# Side-chain swaps in a minibinder against RecX

## The starting design

The starting design was a 66-residue helical minibinder directed at the regulatory protein RecX from Leptotrichiaceae, possibly represented here by a single domain. All structures and effects on binding below were predicted by computation, and none was measured at the bench.

Target sequence: MIIQKIKSNKLYLENDEVIDINPDIIHEFKLKSNMDISGIYTDIIKASIKNKAFYYIYLKSRTRYELLSKLKLKYFDKKELIEEVLDYLEENLYINDVDYAISYILSHKNSKTKNTMKLLQKGIKKQDIDEAYEDIPNDMEKEQLSEEVRKLKEKNYEDAKIILTLTRKGYRYNDIKENLKK

Starting binder: MLAPFFSSSSADDDRRIFLLFQKIFQAEFAAIFRRGPTEAAIEAARRLKKAQREFTRAYLRRLRRR

Structure prediction before any mutation:
């Protein structure tokens, strides 16, 4: 497994494989054209995955599952090495699904039911969603619903339209109706 | 560190400040990695991530006092 050339932060191998790298990877492994990397190939790939993972997580907040999915598109045959990098990122708190869930819940005026469904779709475990909700004040959902009903009434929404709008945010019909009577 | 931003505001204002700062944190993360994930960028991002977590905790404490 021989390096053909190194150009523009890419490692070109004789087998036509192209690996994304950076100056730190080049320096760490002392990479040069015509070098045999068979003994260090796995280490180079893990460094490349780690480099790409940091790029992805700081462009956009991501769950572990979302990051795994994104990295598999680039490194499709390297799932075990991707998982090792993700474990490192979790252990060092560069990613954290509980923190992601807290931020998601605080950033959306949805019911607990809808937030839970959305977070499950993002691949967060139910245990981590439950842990996130332990940090959320118990009355926040009730207060959010009351305020949303009040704002929609101030916009002269009919009760039927208020019910439809808030049902889409995952609130229960009976809870919405109780707030409409206020 | 971030408690002064919440000290004199309403609940709606607190939420707007929280959301604004999440956008600022995201922009700062993107700026740190503009030239790639160097060792210096990774360390700066670790510190910024810690600050973001502390800001979120301050906001949660504010919500509990209301």
């Amino acid at each position: 497994m021989i390096i053909q050339k190194i150009k523009s932060n890419k490692l070109y191998l004789e087998n036509d494989e192209v690996i994304d790298i950076n100056p730190d990877i080049i320096h760490e492994f002392k990479l040069k054209s015509n070098m045999d990397i068979s003994g260090i190939y796995t280490d180079i790939i893990k460094a490349s995955i780690k480099n790409k993972a940091f790029y992805y997580i700081y462009l956009k907040s991501r769950t572990r599952y979302e990051l795994l999915s994104k990295l598999k598109l680039k490194y499709f045959d390297k799932k075990e090495l991707i998982e090792e990098v993700l474990d490192y990122l979790e252990e060092n708190l560069y990613i954290n699904d509980v923190d992601y869930a807290i931020s998601y819940i605080l950033s959306h005026k949805n019911s607990k039911t809808k937030n839970t469904m959305k977070l499950l779709q993002k691949g967060i475990k139910k245990q981590d969603i439950d842990e996130a909700y332990e940090d959320i004040p118990n009355d926040m959902e009730k207060e959010q619903l009351s305020e949303e009903v009040r704002k929609l009434k101030e916009k002269n929404y009919e009760d039927a339209k208020i019910i439809l709008t808030l049902t889409r945010k995952g609130y229960r019909y009976n809870d919405i109706k109780e707030n409409l009577k206020k | 560190m971030l408690a002064p931003f919440f000290s004199s505001s309403s609940a709606d204002d607190d939420r707007r400040i929280f959301l604004l700062f999440q956008k600022i944190f995201q922009a700062e993360f993107a700026a740190i990695f503009r030239r790639g994930p160097t060792e210096a960028a990774i360390e700066a991002a670790r510190r910024l991530k810690k600050a973001q977590r502390e800001f979120t905790r301050a906001y949660l404490r504010r919500l509990r006092r209301r």

The binder lay against RecX with its second and third helices. Near their connecting loop, binder F29, F33 and I42 met an aromatic patch formed by target F54, Y58 and Y94. Farther along, binder F18, Y59 and L60 gathered around target L106, while binder R53 and R64 formed salt bridges with target D99 and D135, respectively.

Each trial was compared with the incumbent, the best design up to that point. Swaps always refer to the binder, and RecX residues are marked as the target's.

## The surface around target L106

Trial 1 combined F18N and L60V, which were predicted to impair binding severely. F18 in helix 2 and L60 in helix 3 had both rested against target L106. N18 made no lasting contact, and the shorter V60 reached only target D135. Uncovering the hydrophobic leucine from both sides probably explained the loss, and the starting design remained the incumbent.

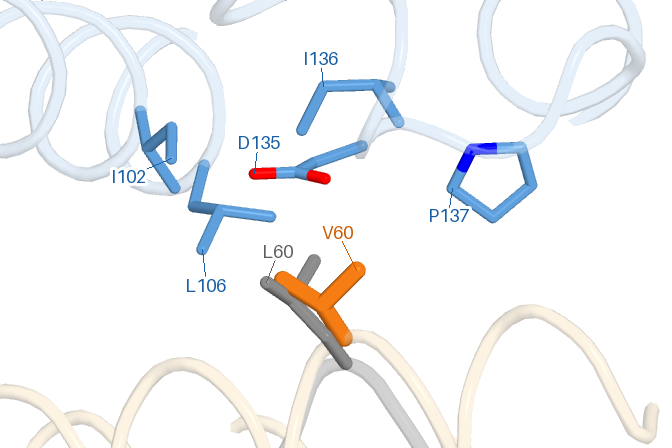
L60V near target I102, L106 and D135, with the old side chain gray, the new one orange and target residues blue. Each close-up shows one of several predicted models, with close polar atoms joined by dashes; the text counts only contacts that most of the models share.

In trial 2, A41S with T56R, both in helix 3, was predicted to impair binding and was dropped. Position 41 stayed clear of RecX. T56 had only grazed target I102, S103 and L106, whereas R56 lay against I102 and L106, hydrogen-bonded to S103 and formed a salt bridge with target D99. These added contacts did not explain the outcome.

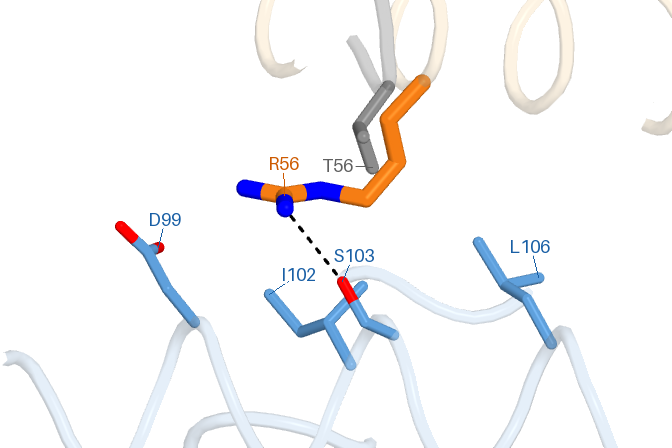
T56R with target D99, I102, S103 and L106.

Trial 3 introduced F18W and I42L, and the pair was predicted to improve binding. The larger W18 ring kept target L106 and extended to S103. In helix 3, L42 retained the isoleucine's contacts with target F54 and Y94 and added a backbone hydrogen bond to Y94. Better hydrophobic fit at either site could have been responsible. Both swaps entered the incumbent.

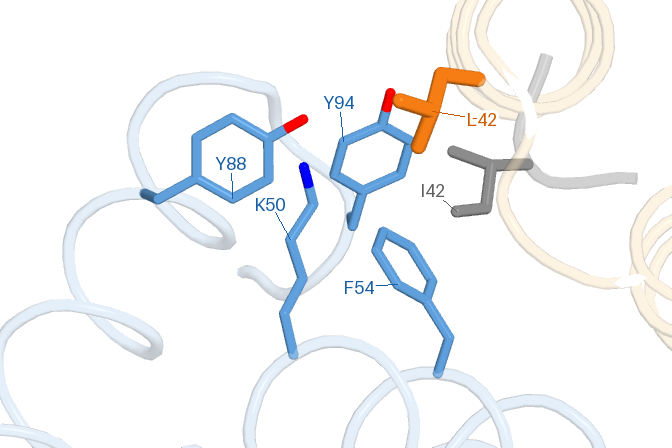
I42L beside target F54, Y88 and Y94.

## The connecting loop and the flanking helices

The swaps of trial 4, T38V and K49E, were predicted to impair binding sharply. In the loop, V38 gained side-chain contact and a backbone hydrogen bond with target D24, which T38 had only brushed. In helix 3, K49 had lain along target Y94, but E49 scarcely reached it. Lysine's long aliphatic stem may have suited the ring better than a short acidic side chain. Neither swap was kept.

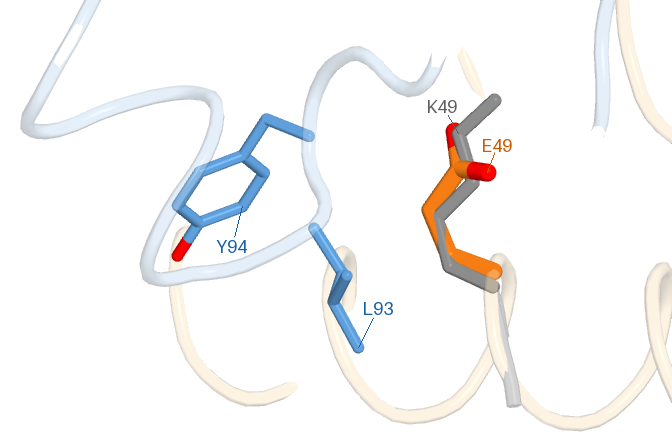
K49E next to target L93 and Y94.

P37T and K50I, in trial 5, were predicted to improve binding and were carried forward. In the loop, P37 had leaned on target F54. T37 instead hydrogen-bonded to target N22 and, through the backbone, to D24, consistent with threonine offering donors that proline lacks. I50 in helix 3 lightly touched target L93, where K50 had made no stable contact. The two contributions could not be separated.

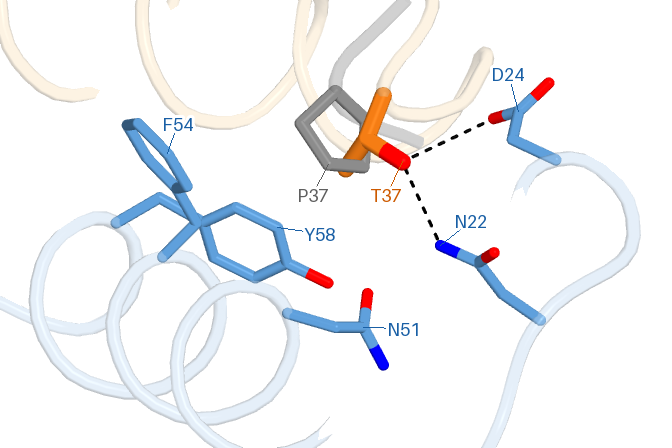
P37T among target N22, D24, N51 and F54.

Trial 6 paired W18Y with L60K; a large impairment of binding was predicted, and the incumbent stood. W18 had spanned target S103, L106 and S107, but Y18 held only L106. K60 kept target D135 and reached I102 while giving up L106 and I136. A smaller ring and a charge amid hydrophobic side chains were both plausible causes.

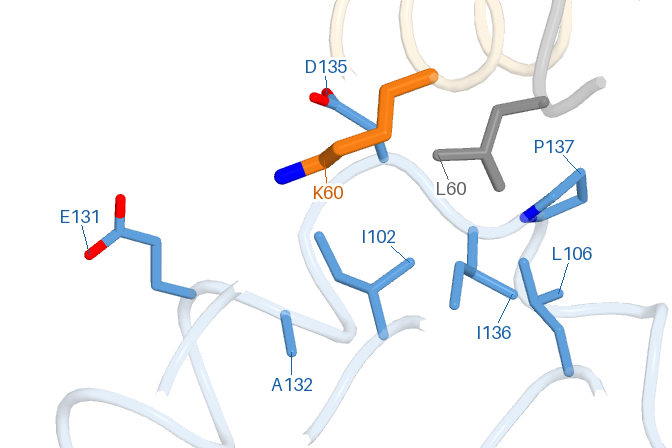
L60K near target I102, L106, D135 and I136.

## The aromatic patch and the D135 edge

Predicted binding was essentially unchanged by F33Y and R64H in trial 7, so neither was adopted. In helix 2, Y33 kept the phenylalanine's contact with target F54 and added Y55 and Y58. Late in helix 3, H64 reproduced the arginine's hydrogen bond to the target D135 backbone and its contact with P137. Preserving the existing interactions apparently sufficed.

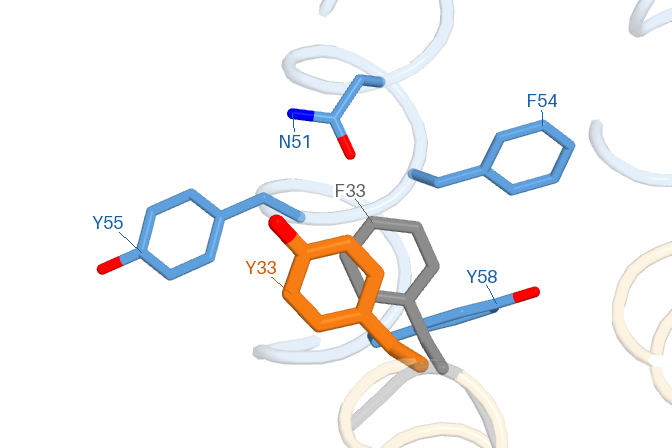
F33Y with target F54, Y55 and Y58.

Trial 8, F33Q with T56V, was predicted to impair binding and was set aside. Q33 touched target Y55 and Y58 but abandoned F54, while V56 remained as marginal a contact as threonine. Alongside trial 7, this suggested that a ring against target F54 mattered more than contact with the neighbouring tyrosines.

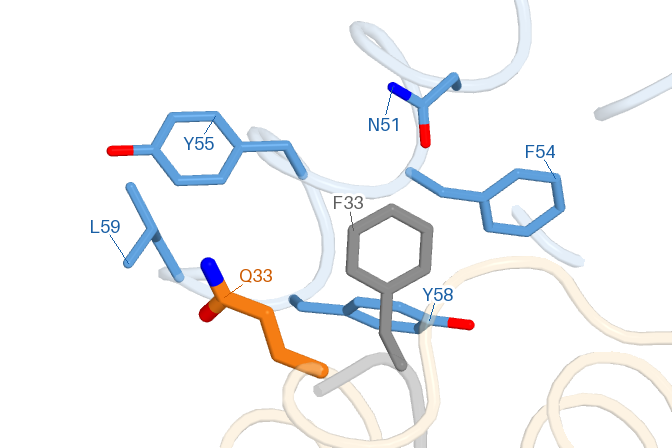
F33Q beside target F54, Y55 and Y58.

For A30L and K49Q in trial 9, the prediction was impaired binding, and the pair was discarded. A30 in helix 2 had sat snugly against target Y58, which the bulkier L30 only skimmed. Q49 kept target Y94 and added a hydrogen bond to the L93 backbone. Binder F29 lost target I57, hinting that leucine disturbed a close fit, although the glutamine could not be cleared.

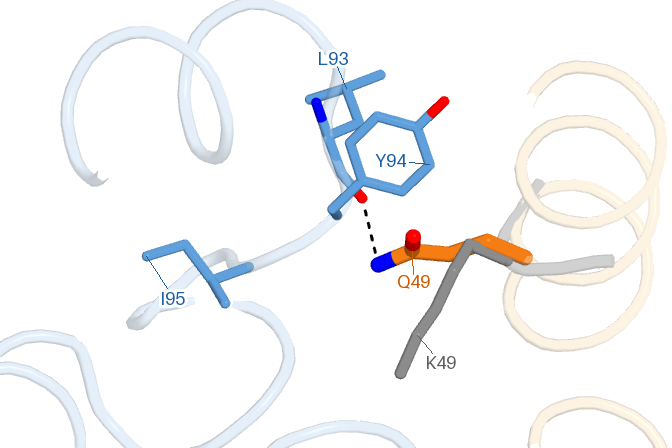
K49Q with target L93 and Y94.

Trial 10 made L60F and R66H, which were predicted to impair binding heavily and were not retained. The terminal position 66 had no persistent contact with either side chain. F60 kept target L106, D135 and I136 and added I102, but the salt bridge from binder D12 to target K151 and the contact of binder K49 with target Y94 disappeared. The rigid ring may have shifted the binder.

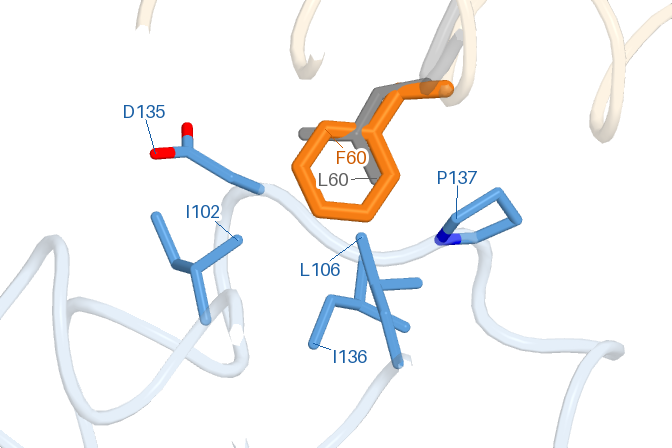
L60F among target I102, L106, D135 and I136.

## The surface around target Y94

K49G and R53Y, both in helix 3, were predicted to impair binding in trial 11, leaving the incumbent in place. Glycine, which also tends to destabilize helices, removed the contact with target Y94. R53 had touched target L93 and paired with D99, whereas the uncharged Y53 hardly met D99. Either loss could have accounted for the result.

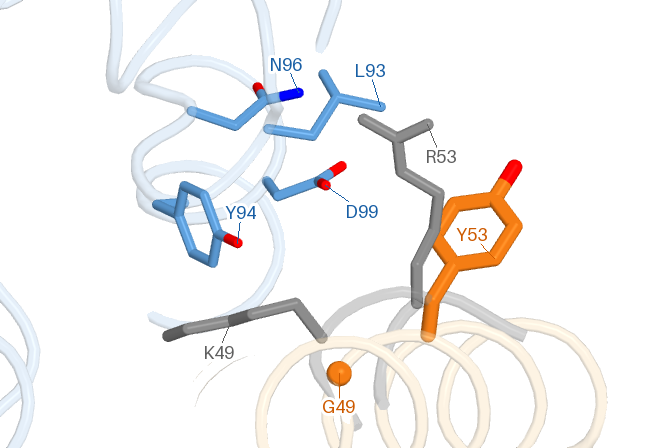
R53Y and K49G near target L93, Y94 and D99.

Trial 12 brought in F29D and R46E, with a severe predicted impairment of binding. In helix 2, F29 had covered target I57 and Y58, but D29 held neither. In helix 3, R46 had lain against target N92 and Y94, which E46 only brushed. Shorter acidic side chains seemed poorly suited to this largely uncharged surface, and both were rejected.

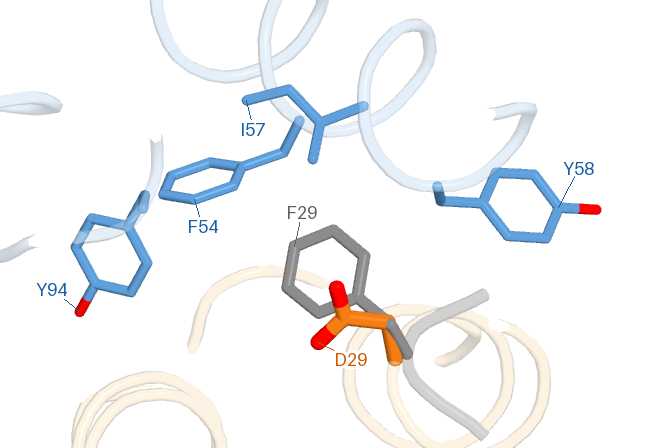
F29D facing target F54, I57, Y58 and Y94.

## The margins of the interface

In trial 13, T37V with L63K left predicted binding about the same, and the incumbent was retained. V37 traded hydrogen bonds with target N22 and D24 for contact with N51 and F54. K63, in helix 3, settled against target M140, which leucine had only grazed. The threonine's hydrogen bonds therefore appeared replaceable, at least in this pairing.

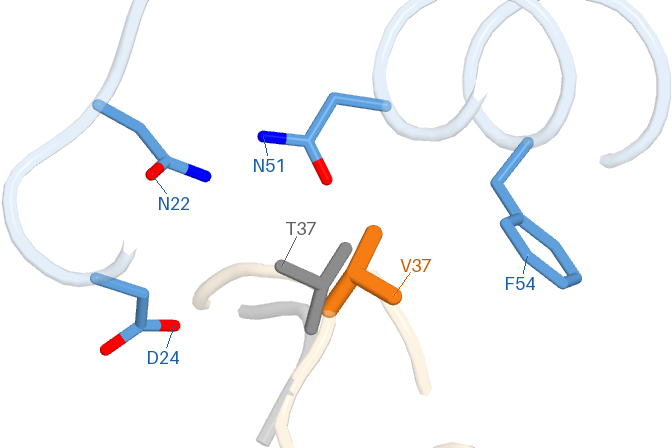
T37V with target N22, D24, N51 and F54.

Trial 14 changed helix 2 with D12E and D14L, which had no appreciable predicted effect on binding and were not adopted. D12 had formed a salt bridge with target K151, whereas E12 sat near the similarly charged target E147. Position 14 stayed out of the interface. That peripheral salt bridge probably contributed little.

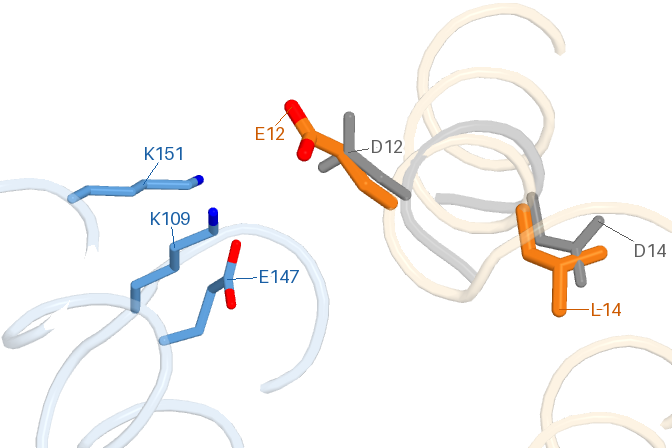
D12E and D14L, shown with target K109, E147 and K151.

## Target I57, Y58 and the wider contact surface

F29V and A30L, tested in trial 15, were predicted to impair binding and went no further. V29 kept target Y58 but no longer reached I57, and L30 contacted Y58 as alanine had. Binder K49 also left target Y94. As in trial 12, a smaller residue at position 29 covered less of the patch, though A30L, shared with trial 9, may also have contributed.

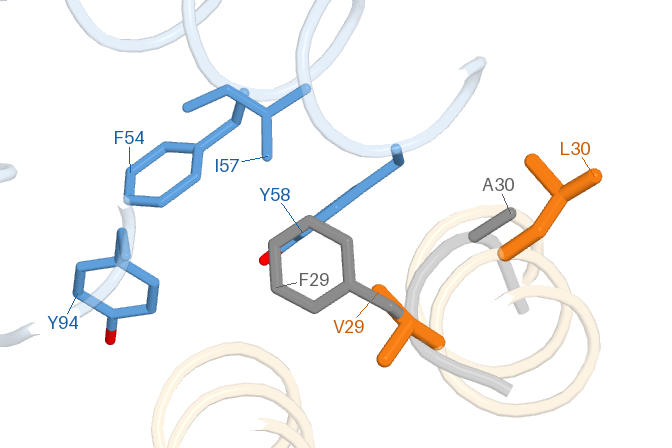
F29V and A30L beside target I57 and Y58.

Trial 16 joined Q26K with L42V and was predicted to impair binding, so the incumbent stayed. In helix 2, Q26 had hydrogen-bonded to the backbone of target I57 and Y58 and touched K60. K26 merely skimmed target L59, perhaps repelled by that nearby lysine. V42 still touched target F54 and Y94 but lost the backbone hydrogen bond to Y94.

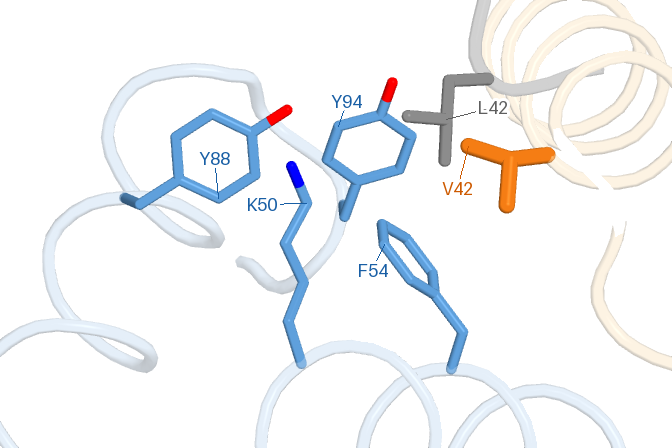
L42V with target F54, Y88 and Y94.

In trial 17, G36K and L60F were predicted to impair binding greatly and were rejected. Loop position 36 only brushed target D24, before and after. F60 added target I102 and P137 to the leucine's contacts, while binder W18 lost target S107 and binder T37 lost target N22. A second large loss with L60F, under a different partner, strengthened the inference that phenylalanine fitted poorly.

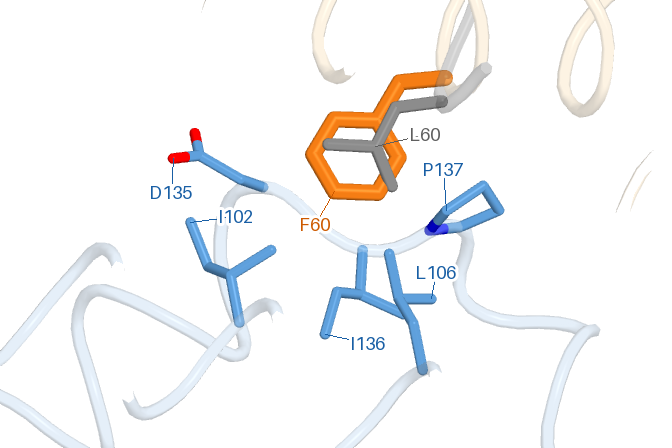
L60F near target I102, L106, I136 and P137.

## What RecX favored in a binder

The best design overall came from trial 5 and carried F18W, P37T, I42L and K50I. Its interface was modelled with confidence, and it was predicted to bind better than the start.

Final binder: MLAPFFSSSSADDDRRIWLLFQKIFQAEFAAIFRRGTTEAALEAARRLKIAQREFTRAYLRRLRRR

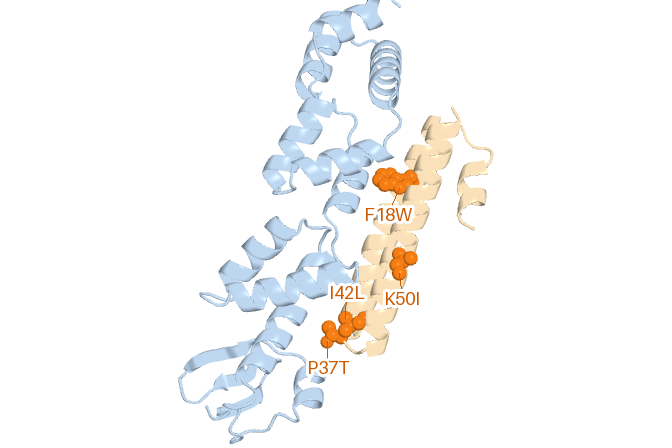
The final complex, with the target pale blue, the binder pale orange and side chains differing from the start as orange spheres.

Because swaps came in pairs, preferences at single positions remained inferences. The predictions favored two hydrophobic anchors. Around target L106, they favored a large aromatic at binder position 18, preferably tryptophan, and leucine at 60, where smaller, charged and aromatic replacements all accompanied large losses. At the target patch of F54, I57, Y58 and Y94, they favored aromatic rings at binder positions 29 and 33, a small residue at 30 and leucine at 42.

Around these anchors, the predictions favored binder Q26 for bonding to the target backbone, the long side chains of binder R46 and K49 along target Y94, and binder R53 opposite target D99. Binder position 37 accepted threonine or valine, and positions 12, 14, 63 and 64 tolerated the changes tried. The predictions argued against acidic residues at 29, 46 and 49, against arginine at 56, and against adding bulk merely to gain contacts.